Biochemist: The target is an N-acetyltransferase domain-containing protein from the Terrabacteria group: MSQAPPIRVEVDGSRQHLEDAARIWAEATAVRDRESEIAPLALSREVIRAALDASPRSLLLVALDESECALGFVAAVPRPASGGDAKPVELTHVGVDPAVWGGGVGSTLLRSTADALRAEGFSRAFLEVYEDNERAVGLYERLGWRPTGAVHPHPRSGRALRDFTLEL

The starting design is a 69-residue minibinder: LRELVKNVENMTDEELLEFLEELKKEVSIPLKGLKISQIRMIGILVKNGYEPNKAVKKMYDYAGPSSRI

Predicted structure:
């Protein structure tokens, strides 16, 4: 479903929204895990920073409302070329502020991310999502992401991960 | 262990590796193949009061690629 209110998605080359991405990750994770306390902001900051530092071509995309408030983000990290994919990229972290879940922000963010990745010359996108995250799985399928067929227990957490891909 | 990580965000790679060696003495979970960023994440959790085994488990679950939408 398309987003009705204007949402702008931008590539954040200066990392001015790193703190916003960290906040969204911490808040969304607490909601998903039904925790009364949010994990330390410093932890989320390190998670996102590590993804961005994994490659000089890593991207941070941020969805902003009309007031320039961050509503969501994507961290995208290039993968090594393999399996016939010349320029693969992984969406390592995708988050939407829980206050705006169900409002089309995720759709807008993911469509704009795909556009940005195409503009950067990536050939195929990948992501892993916990199989029990029905909201995310449903959204990815509606947006044309296809399962690769791989379903793996996370080697350390044990939770089932499902791989998805999108041709860019 | 918490004393070692009070300045965790600014610790050098060498200081983090020293923390890892002390952490290994206190956890029952194997700690092979950790990246520096993962060691720092565990340190951040320990600094914030997580028991060492819980910090390791939280780092693996929290920090891995995933979607929160």
């Amino acid at each position: 479903m398309s987003q009705a209110p204007p949402i702008r998605v931008e590539v954040d080359g200066s990392r001015q929204h790193l703190e916003d991405a960290a906040r969204i990750w911490a808040e969304a994770t607490a909601v998903r895990d039904r925790e009364s306390e949010i994990a330390p902001l410093a932890l989320s900051r390190e998670v996102i920073r590590a993804a961005l530092d994994a490659s000089p071509r890593s991207l941070l995309l941020v969805a902003l409302d009309e007031s320039e408030c961050a509503l969501g983000f994507v961290a995208a990290v290039p993968r090594p070329a393999s399996g016939g994919d010349a320029k693969p990229v992984e969406l390592t972290h995708v988050g939407v502020d829980p206050a705006v879940w169900g409002g089309g922000v995720g759709s807008t963010l993911l469509r704009s991310t795909a556009d940005a990745l195409r503009a950067e010359g990536f050939s195929r996108a990948f992501l892993e999502v916990y199989e029990d995250n029905e909201r995310a799985v449903g959204l990815y399928e509606r947006l044309g992401w296809r399962p690769t067929g791989a379903v793996h227990p996370h080697p350390r957490s044990g939770r089932a991960l499902r791989d998805f891909t999108l041709e860019l | 262990l918490r004393e070692l990580v009070k300045n965790v965000e600014n610790m050098t790679d060498e200081e983090l590796l020293e923390f890892l060696e002390e952490l290994k003495k206190e956890v029952s979970i194997p700690l092979k193949g950790l990246k520096i960023s993962q060691i720092r994440m565990i340190g951040i959790l320990v600094k914030n009061g997580y028991e060492p085994n819980k910090a390791v488990k939280k780092m693996y679950d929290y920090a891995g690629p995933s979607s929160r939408i």

How does it sit?

Structural biologist: Every structure and binding outcome here is computed, with nothing measured. The binder's third helix lies against target P40, L43, E46 and V47. Its fourth helix reaches target W25, E35 and R156, and its tail makes backbone hydrogen bonds with target T92, V94 and V96. Each variant is built on the best binder so far, the parent sequence, and compared with it.

Biochemist: Does M41→H + Y62→F do anything to binding at all?

Structural biologist: Binder M41 touches target L43, E46 and V47, while Y62 nestles against target W25 and L43 and hydrogen-bonds to S44. The pair greatly weakens predicted binding, leaving no reliable pose. Polar histidine may suit that largely greasy patch poorly.

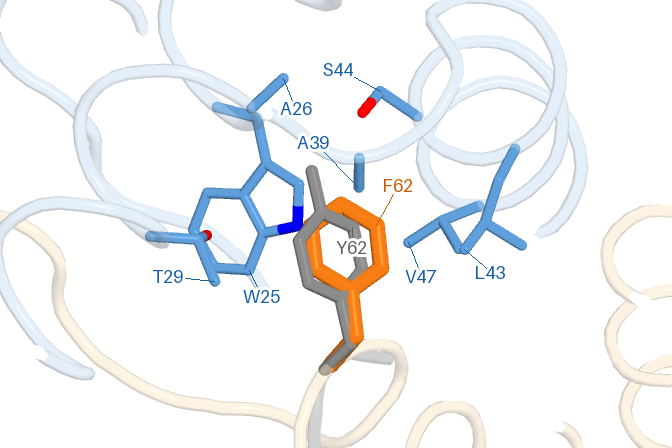
Binder Y62→F, old side chain gray and new orange, with target residues including W25, L43 and S44 in blue. Each close-up shows one of several predicted models, with close polar atoms joined by dashes; the text counts only contacts that most of the models share.

Biochemist: Is M41→H + N48→D + R68→E a gain or a loss?

Structural biologist: Besides M41's helix contacts, binder N48 touches target P40, and R68 lies along target W25, T29 and R32. Seemingly a large loss, with no dependable placement predicted. Histidine is again suspect, as is adding acids near an already acidic surface.

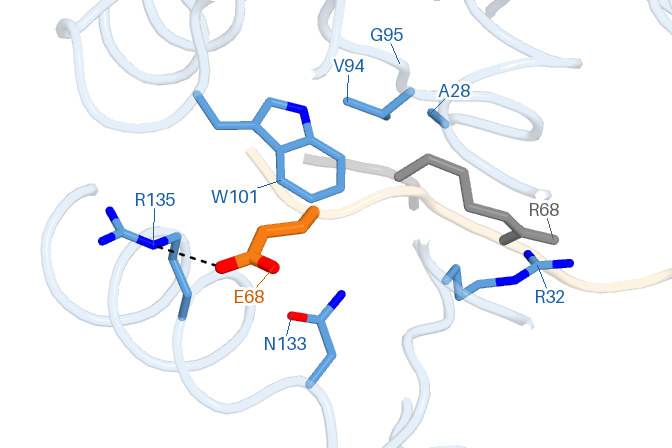
Binder R68→E with target A28, R32, V94 and R135.

Biochemist: How does K58→E + S67→M fare against the parent sequence?

Structural biologist: Binder K58 forms a salt bridge with target E35, and S67 hydrogen-bonds to target Y140. The variant is predicted to fare far worse. M67 settles against target V94, L127, V129 and Y140, but E58 has no lasting partner, and backbone bonds to target W25, H93 and T92 disappear. The charge reversal may outweigh the added packing.

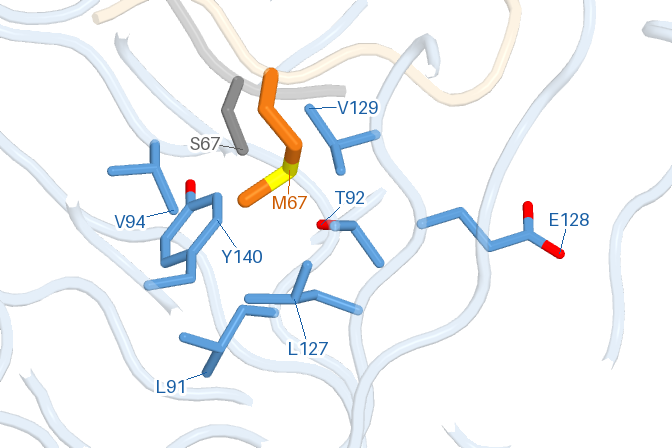
Binder S67→M with target V94, L127, V129 and Y140.

Biochemist: S67→D + I69→L changes that serine and an isoleucine touching target V94, V96 and L139. Should I worry about binding?

Structural biologist: No, the prediction is that it improves, and this becomes the parent sequence. Binder D67 forms a salt bridge with target R32, and L69 rests against target V94, L139 and Y140. Binder S66 loses backbone bonds, while D61 gains one to target R32. The new charge pair plausibly helps, though leucine could contribute too.

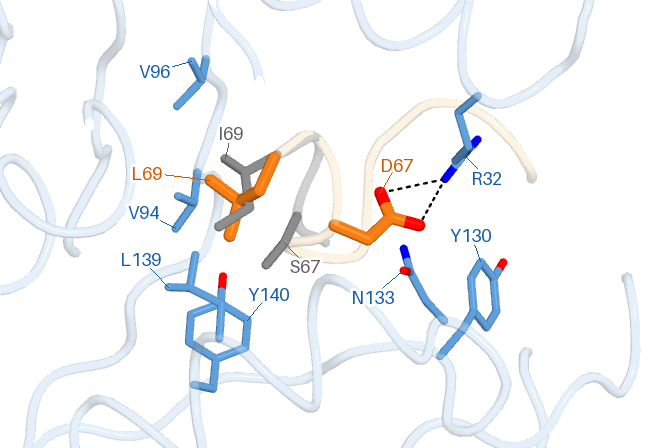
Binder S67→D + I69→L with target R32, V94, L139 and Y140.

Biochemist: Give me a call on Y62→W + R68→F + L69→K: keep, cut or indifferent?

Structural biologist: Binder Y62 and R68 both touch target W25 and T29, and L69 has the contacts just described. Keep; predicted binding improves, making this the parent sequence. The pose shifts. W62 spreads over target E37 through P40 and L43, F68 meets target H154 and R156, and K69 pairs with target E128. Binder Y50 also gains a hydrogen bond to target E37. Aromatic packing and complementary charge probably help, but I can't divide the credit.

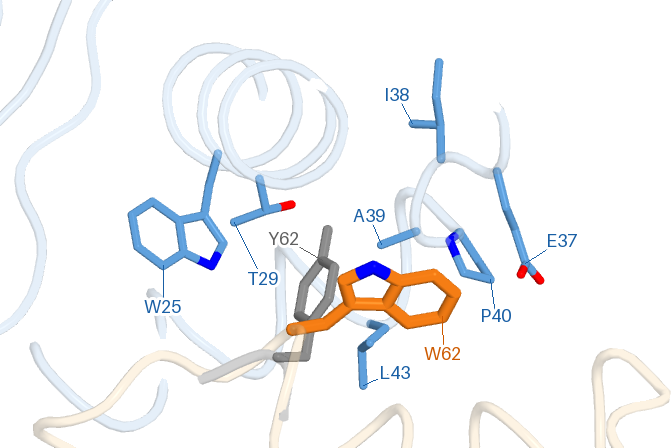
Binder Y62→W with target W25, E37, I38, P40 and L43.

Biochemist: Would S37→K + I44→L + Y50→E be a step backward?

Structural biologist: Binder S37 grazes target E46 and A50, I44 sits on target A42, L43 and E46, and Y50 bonds to target E37. It is a long step backward in the prediction, with no settled pose. Glutamate at 50 may repel target E37.

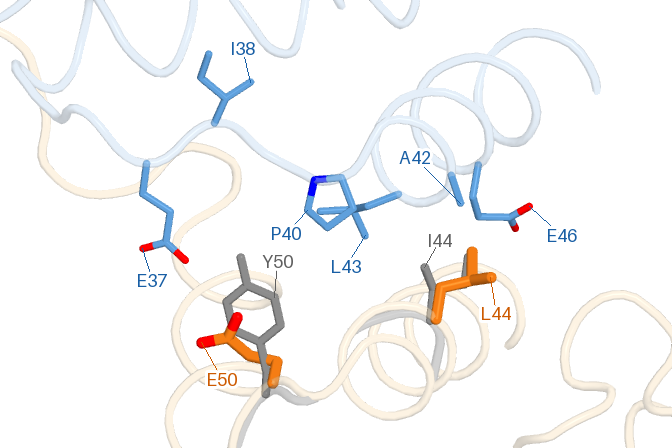
Binder I44→L + Y50→E, overlaid on the parent pose, with target E37, A42, L43 and E46.

Biochemist: L45→D + K58→N replaces a leucine against target P40 and L43, and the lysine paired with target E35. Does it affect binding?

Structural biologist: Yes, predicted binding weakens sharply, and the placement becomes uncertain. Burying a charge against nonpolar residues and giving up a salt bridge could each be costly.

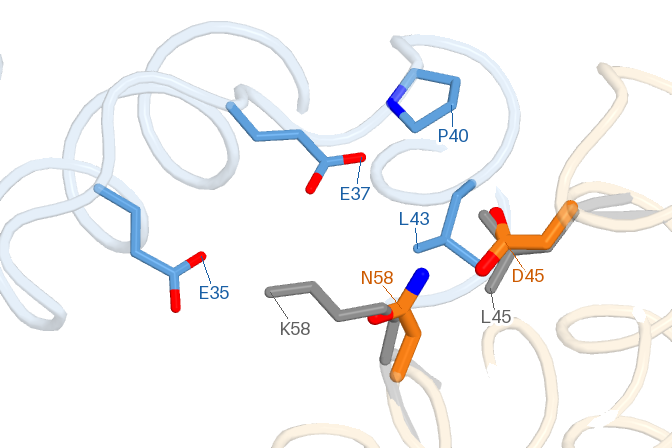
Binder L45→D + K58→N, overlaid on the parent pose, with target E35, P40 and L43.

Biochemist: Y50→H + Y60→H swaps the tyrosines touching target E37 and R156, respectively. Gain or loss?

Structural biologist: Seemingly a heavy loss, with no trustworthy complex predicted. The smaller histidines may fall short of those partners.

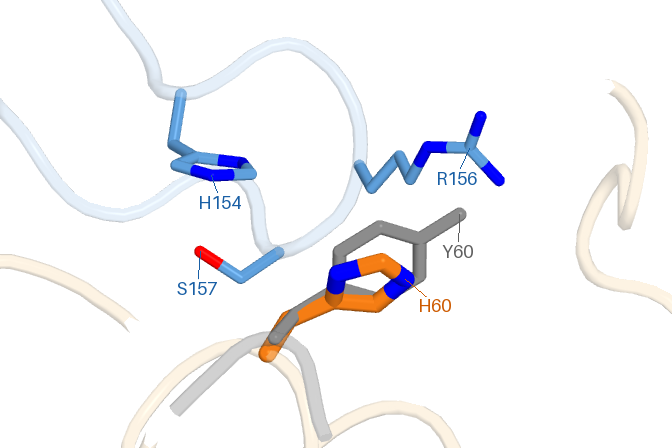
Binder Y60→H with target H154, R156 and S157.

Biochemist: How does K58→M + A63→L + F68→M compare?

Structural biologist: Binder K58 pairs with target E35, A63 has a backbone hydrogen bond with target H93, and F68 leans on target H154 and R156. It fares much worse in the model, which can't place it reliably. Lost charge, crowding at 63 and the missing ring are all possible causes.

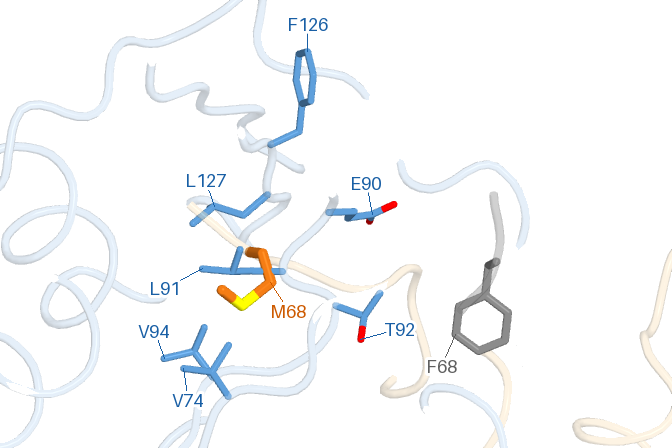
Binder F68→M, overlaid on the parent pose, with target E90, T92, V94 and L127.

Biochemist: I44→V + F68→M + K69→R alters the contacts with the target's L43 helix, H154 and E128, respectively. Is that cause for worry?

Structural biologist: Yes, binding is predicted to worsen greatly, and no clear pose emerges. The mutations are fairly conservative, so shape may matter, but the contacts don't explain so large a drop.

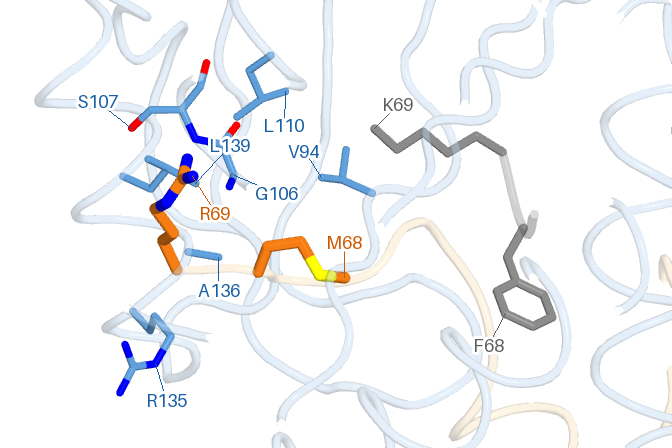
Binder F68→M + K69→R, overlaid on the parent pose, with target V94, R135, A136 and L139.

Biochemist: N48→L + K58→R + Y60→R changes the residues meeting target P40, E35 and R156, respectively. Keep, cut or indifferent?

Structural biologist: Indifferent; predicted binding is about flat, so the parent sequence stays. Binder L48 still touches target P40, R58 bridges target E35 and E37, and R60 makes a backbone hydrogen bond with target H154. Retaining positive charge at 58 probably helps, though its closeness to target R156 and some lost packing by binder Y50 and W62 may offset the gains.

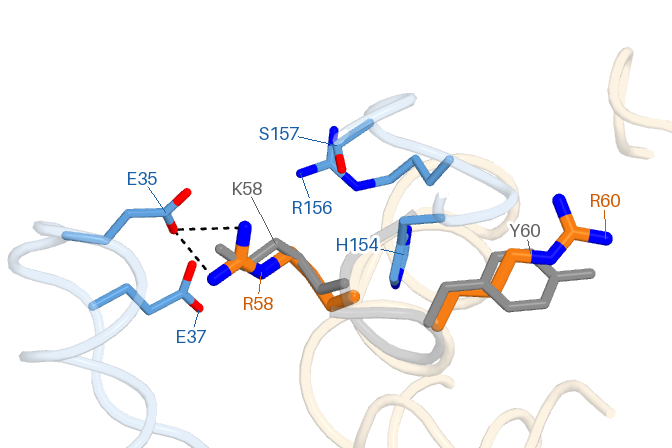
Binder K58→R + Y60→R with target E35, E37, H154 and R156.

Biochemist: I44→P + S66→R replaces the isoleucine on target L43 and a serine against target T92. Would that set the binder back?

Structural biologist: Yes, modelled binding is far worse, without a convincing pose. Proline likely disturbs the binder's third helix, and arginine may be too bulky at 66.

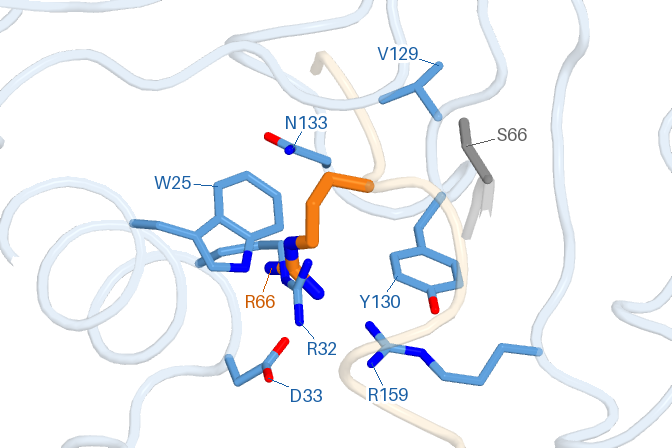
Binder S66→R, overlaid on the parent pose, with target W25, R32, D33 and Y130.

Biochemist: Does Q38→L + L45→F + S66→T make any difference?

Structural biologist: Binder Q38 has no consistent target partner, L45 touches target P40 and L43, and S66 touches target T92. Expected binding falls steeply, and the pose is unresolved. Phenylalanine may overfill leucine's space, though the other mutations could matter.

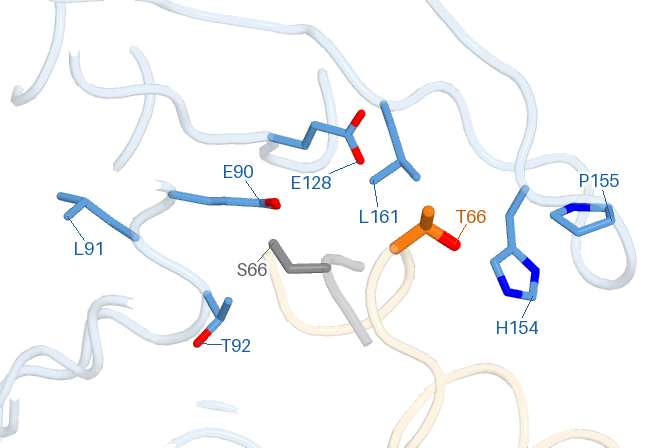
Binder S66→T with target E90, T92, E128 and H154.

Biochemist: Q38→E + L45→F + K69→F revisits two of those positions, plus the lysine paired with target E128. A gain or a loss?

Structural biologist: Apparently a large loss, with no firm placement predicted. Phenylalanine at 69 cannot form that salt bridge, and bulk at 45 is again a suspect.

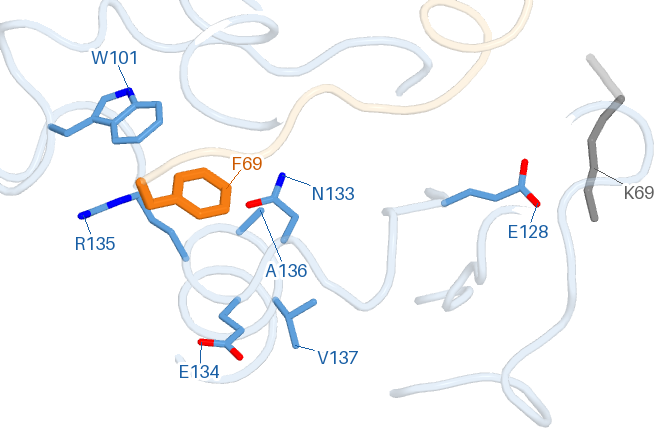
Binder K69→F, overlaid on the parent pose, with target W101, E128, N133 and R135.

Biochemist: How does I44→S + Y60→F + F68→Y fare? The isoleucine meets target A42, L43 and E46, and both rings touch target R156.

Structural biologist: Far worse, by prediction, and its position is unclear. Serine gives up most of isoleucine's nonpolar surface, a plausible cause, though the hydroxyl changes on the rings may count too.

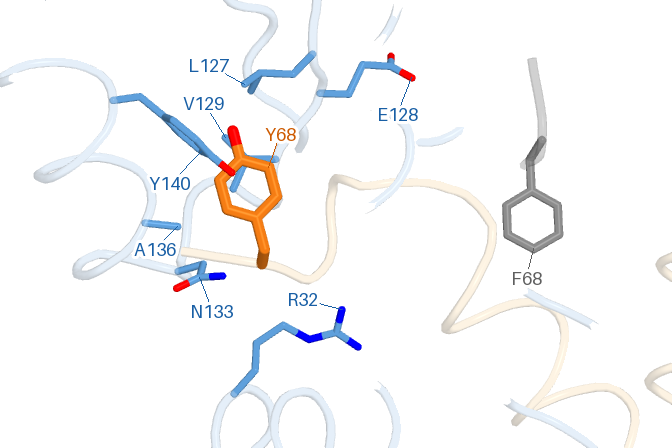
Binder F68→Y, overlaid on the parent pose, with target R32, V129, N133 and Y140.

Biochemist: I44→Y + L45→K + D67→Y changes two residues on target L43 and an aspartate that now only brushes target V47. Should I be concerned?

Structural biologist: Yes, binding is predicted to suffer badly, with no credible pose. A large ring and a charge probably fit poorly where compact nonpolar side chains meet the target.

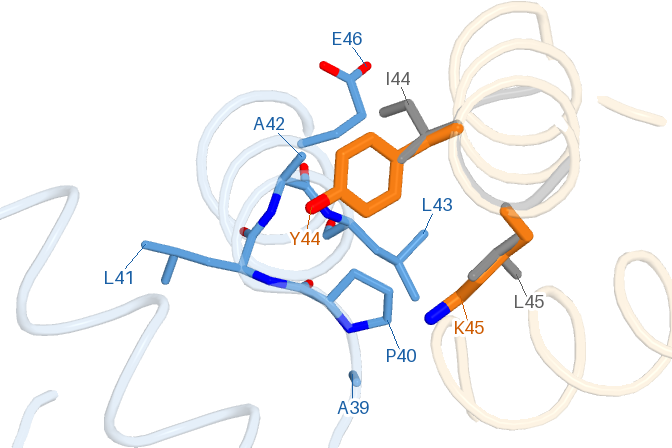
Binder I44→Y + L45→K, overlaid on the parent pose, with target P40, A42, L43 and E46.

Biochemist: What's your call on R40→T + G64→A?

Structural biologist: Binder R40 forms a salt bridge with target E46, close to target R49, and G64 skims target W25, R32 and Y130. Cut; computed binding is much worse, and no placement is secure. Threonine cannot keep the bridge, and alanine may restrict the turn into the tail.

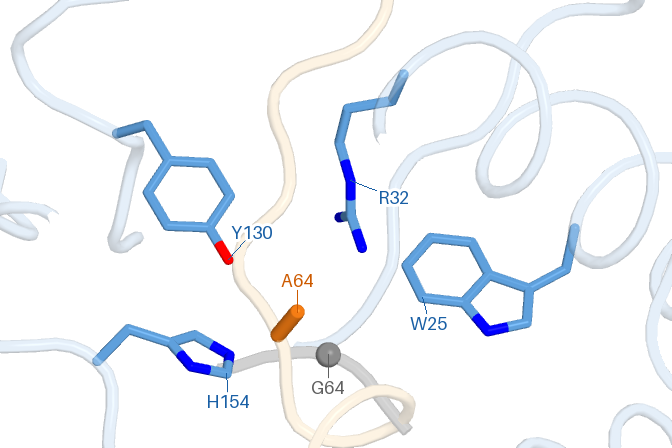
Binder G64→A with target W25, R32, Y130 and H154.

Biochemist: Which design comes out best overall?

Structural biologist: The one carrying Y62→W + S67→D + R68→F + I69→K, with a confidently modelled interface and better predicted binding than the start: LRELVKNVENMTDEELLEFLEELKKEVSIPLKGLKISQIRMIGILVKNGYEPNKAVKKMYDWAGPSDFK

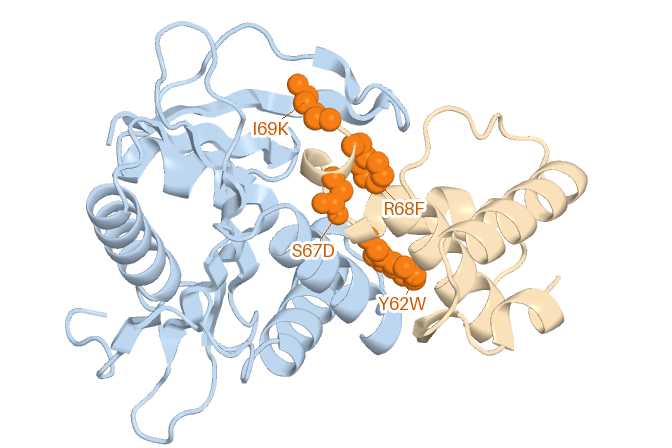
The whole final complex, target pale blue and binder pale orange, with side chains that differ from the start as orange spheres.

Biochemist: So what does this target want from a binder?

Structural biologist: The mutations all come in groups, so individual preferences are inferences. The predictions favor nonpolar binder M41, I44 and L45 around target L43, with binder W62 covering the neighboring loop and Y50 bonding to target E37. They favor positive charges at binder 40, 54, 58 and 69, facing target E46, E37, E35 and E128, respectively, and phenylalanine at 68 against target H154 and R156. They argue against polar or reshaped side chains at binder 41, 44 and 45, removing the positive charge at 58, and adding bulk at 63, 64 or 66.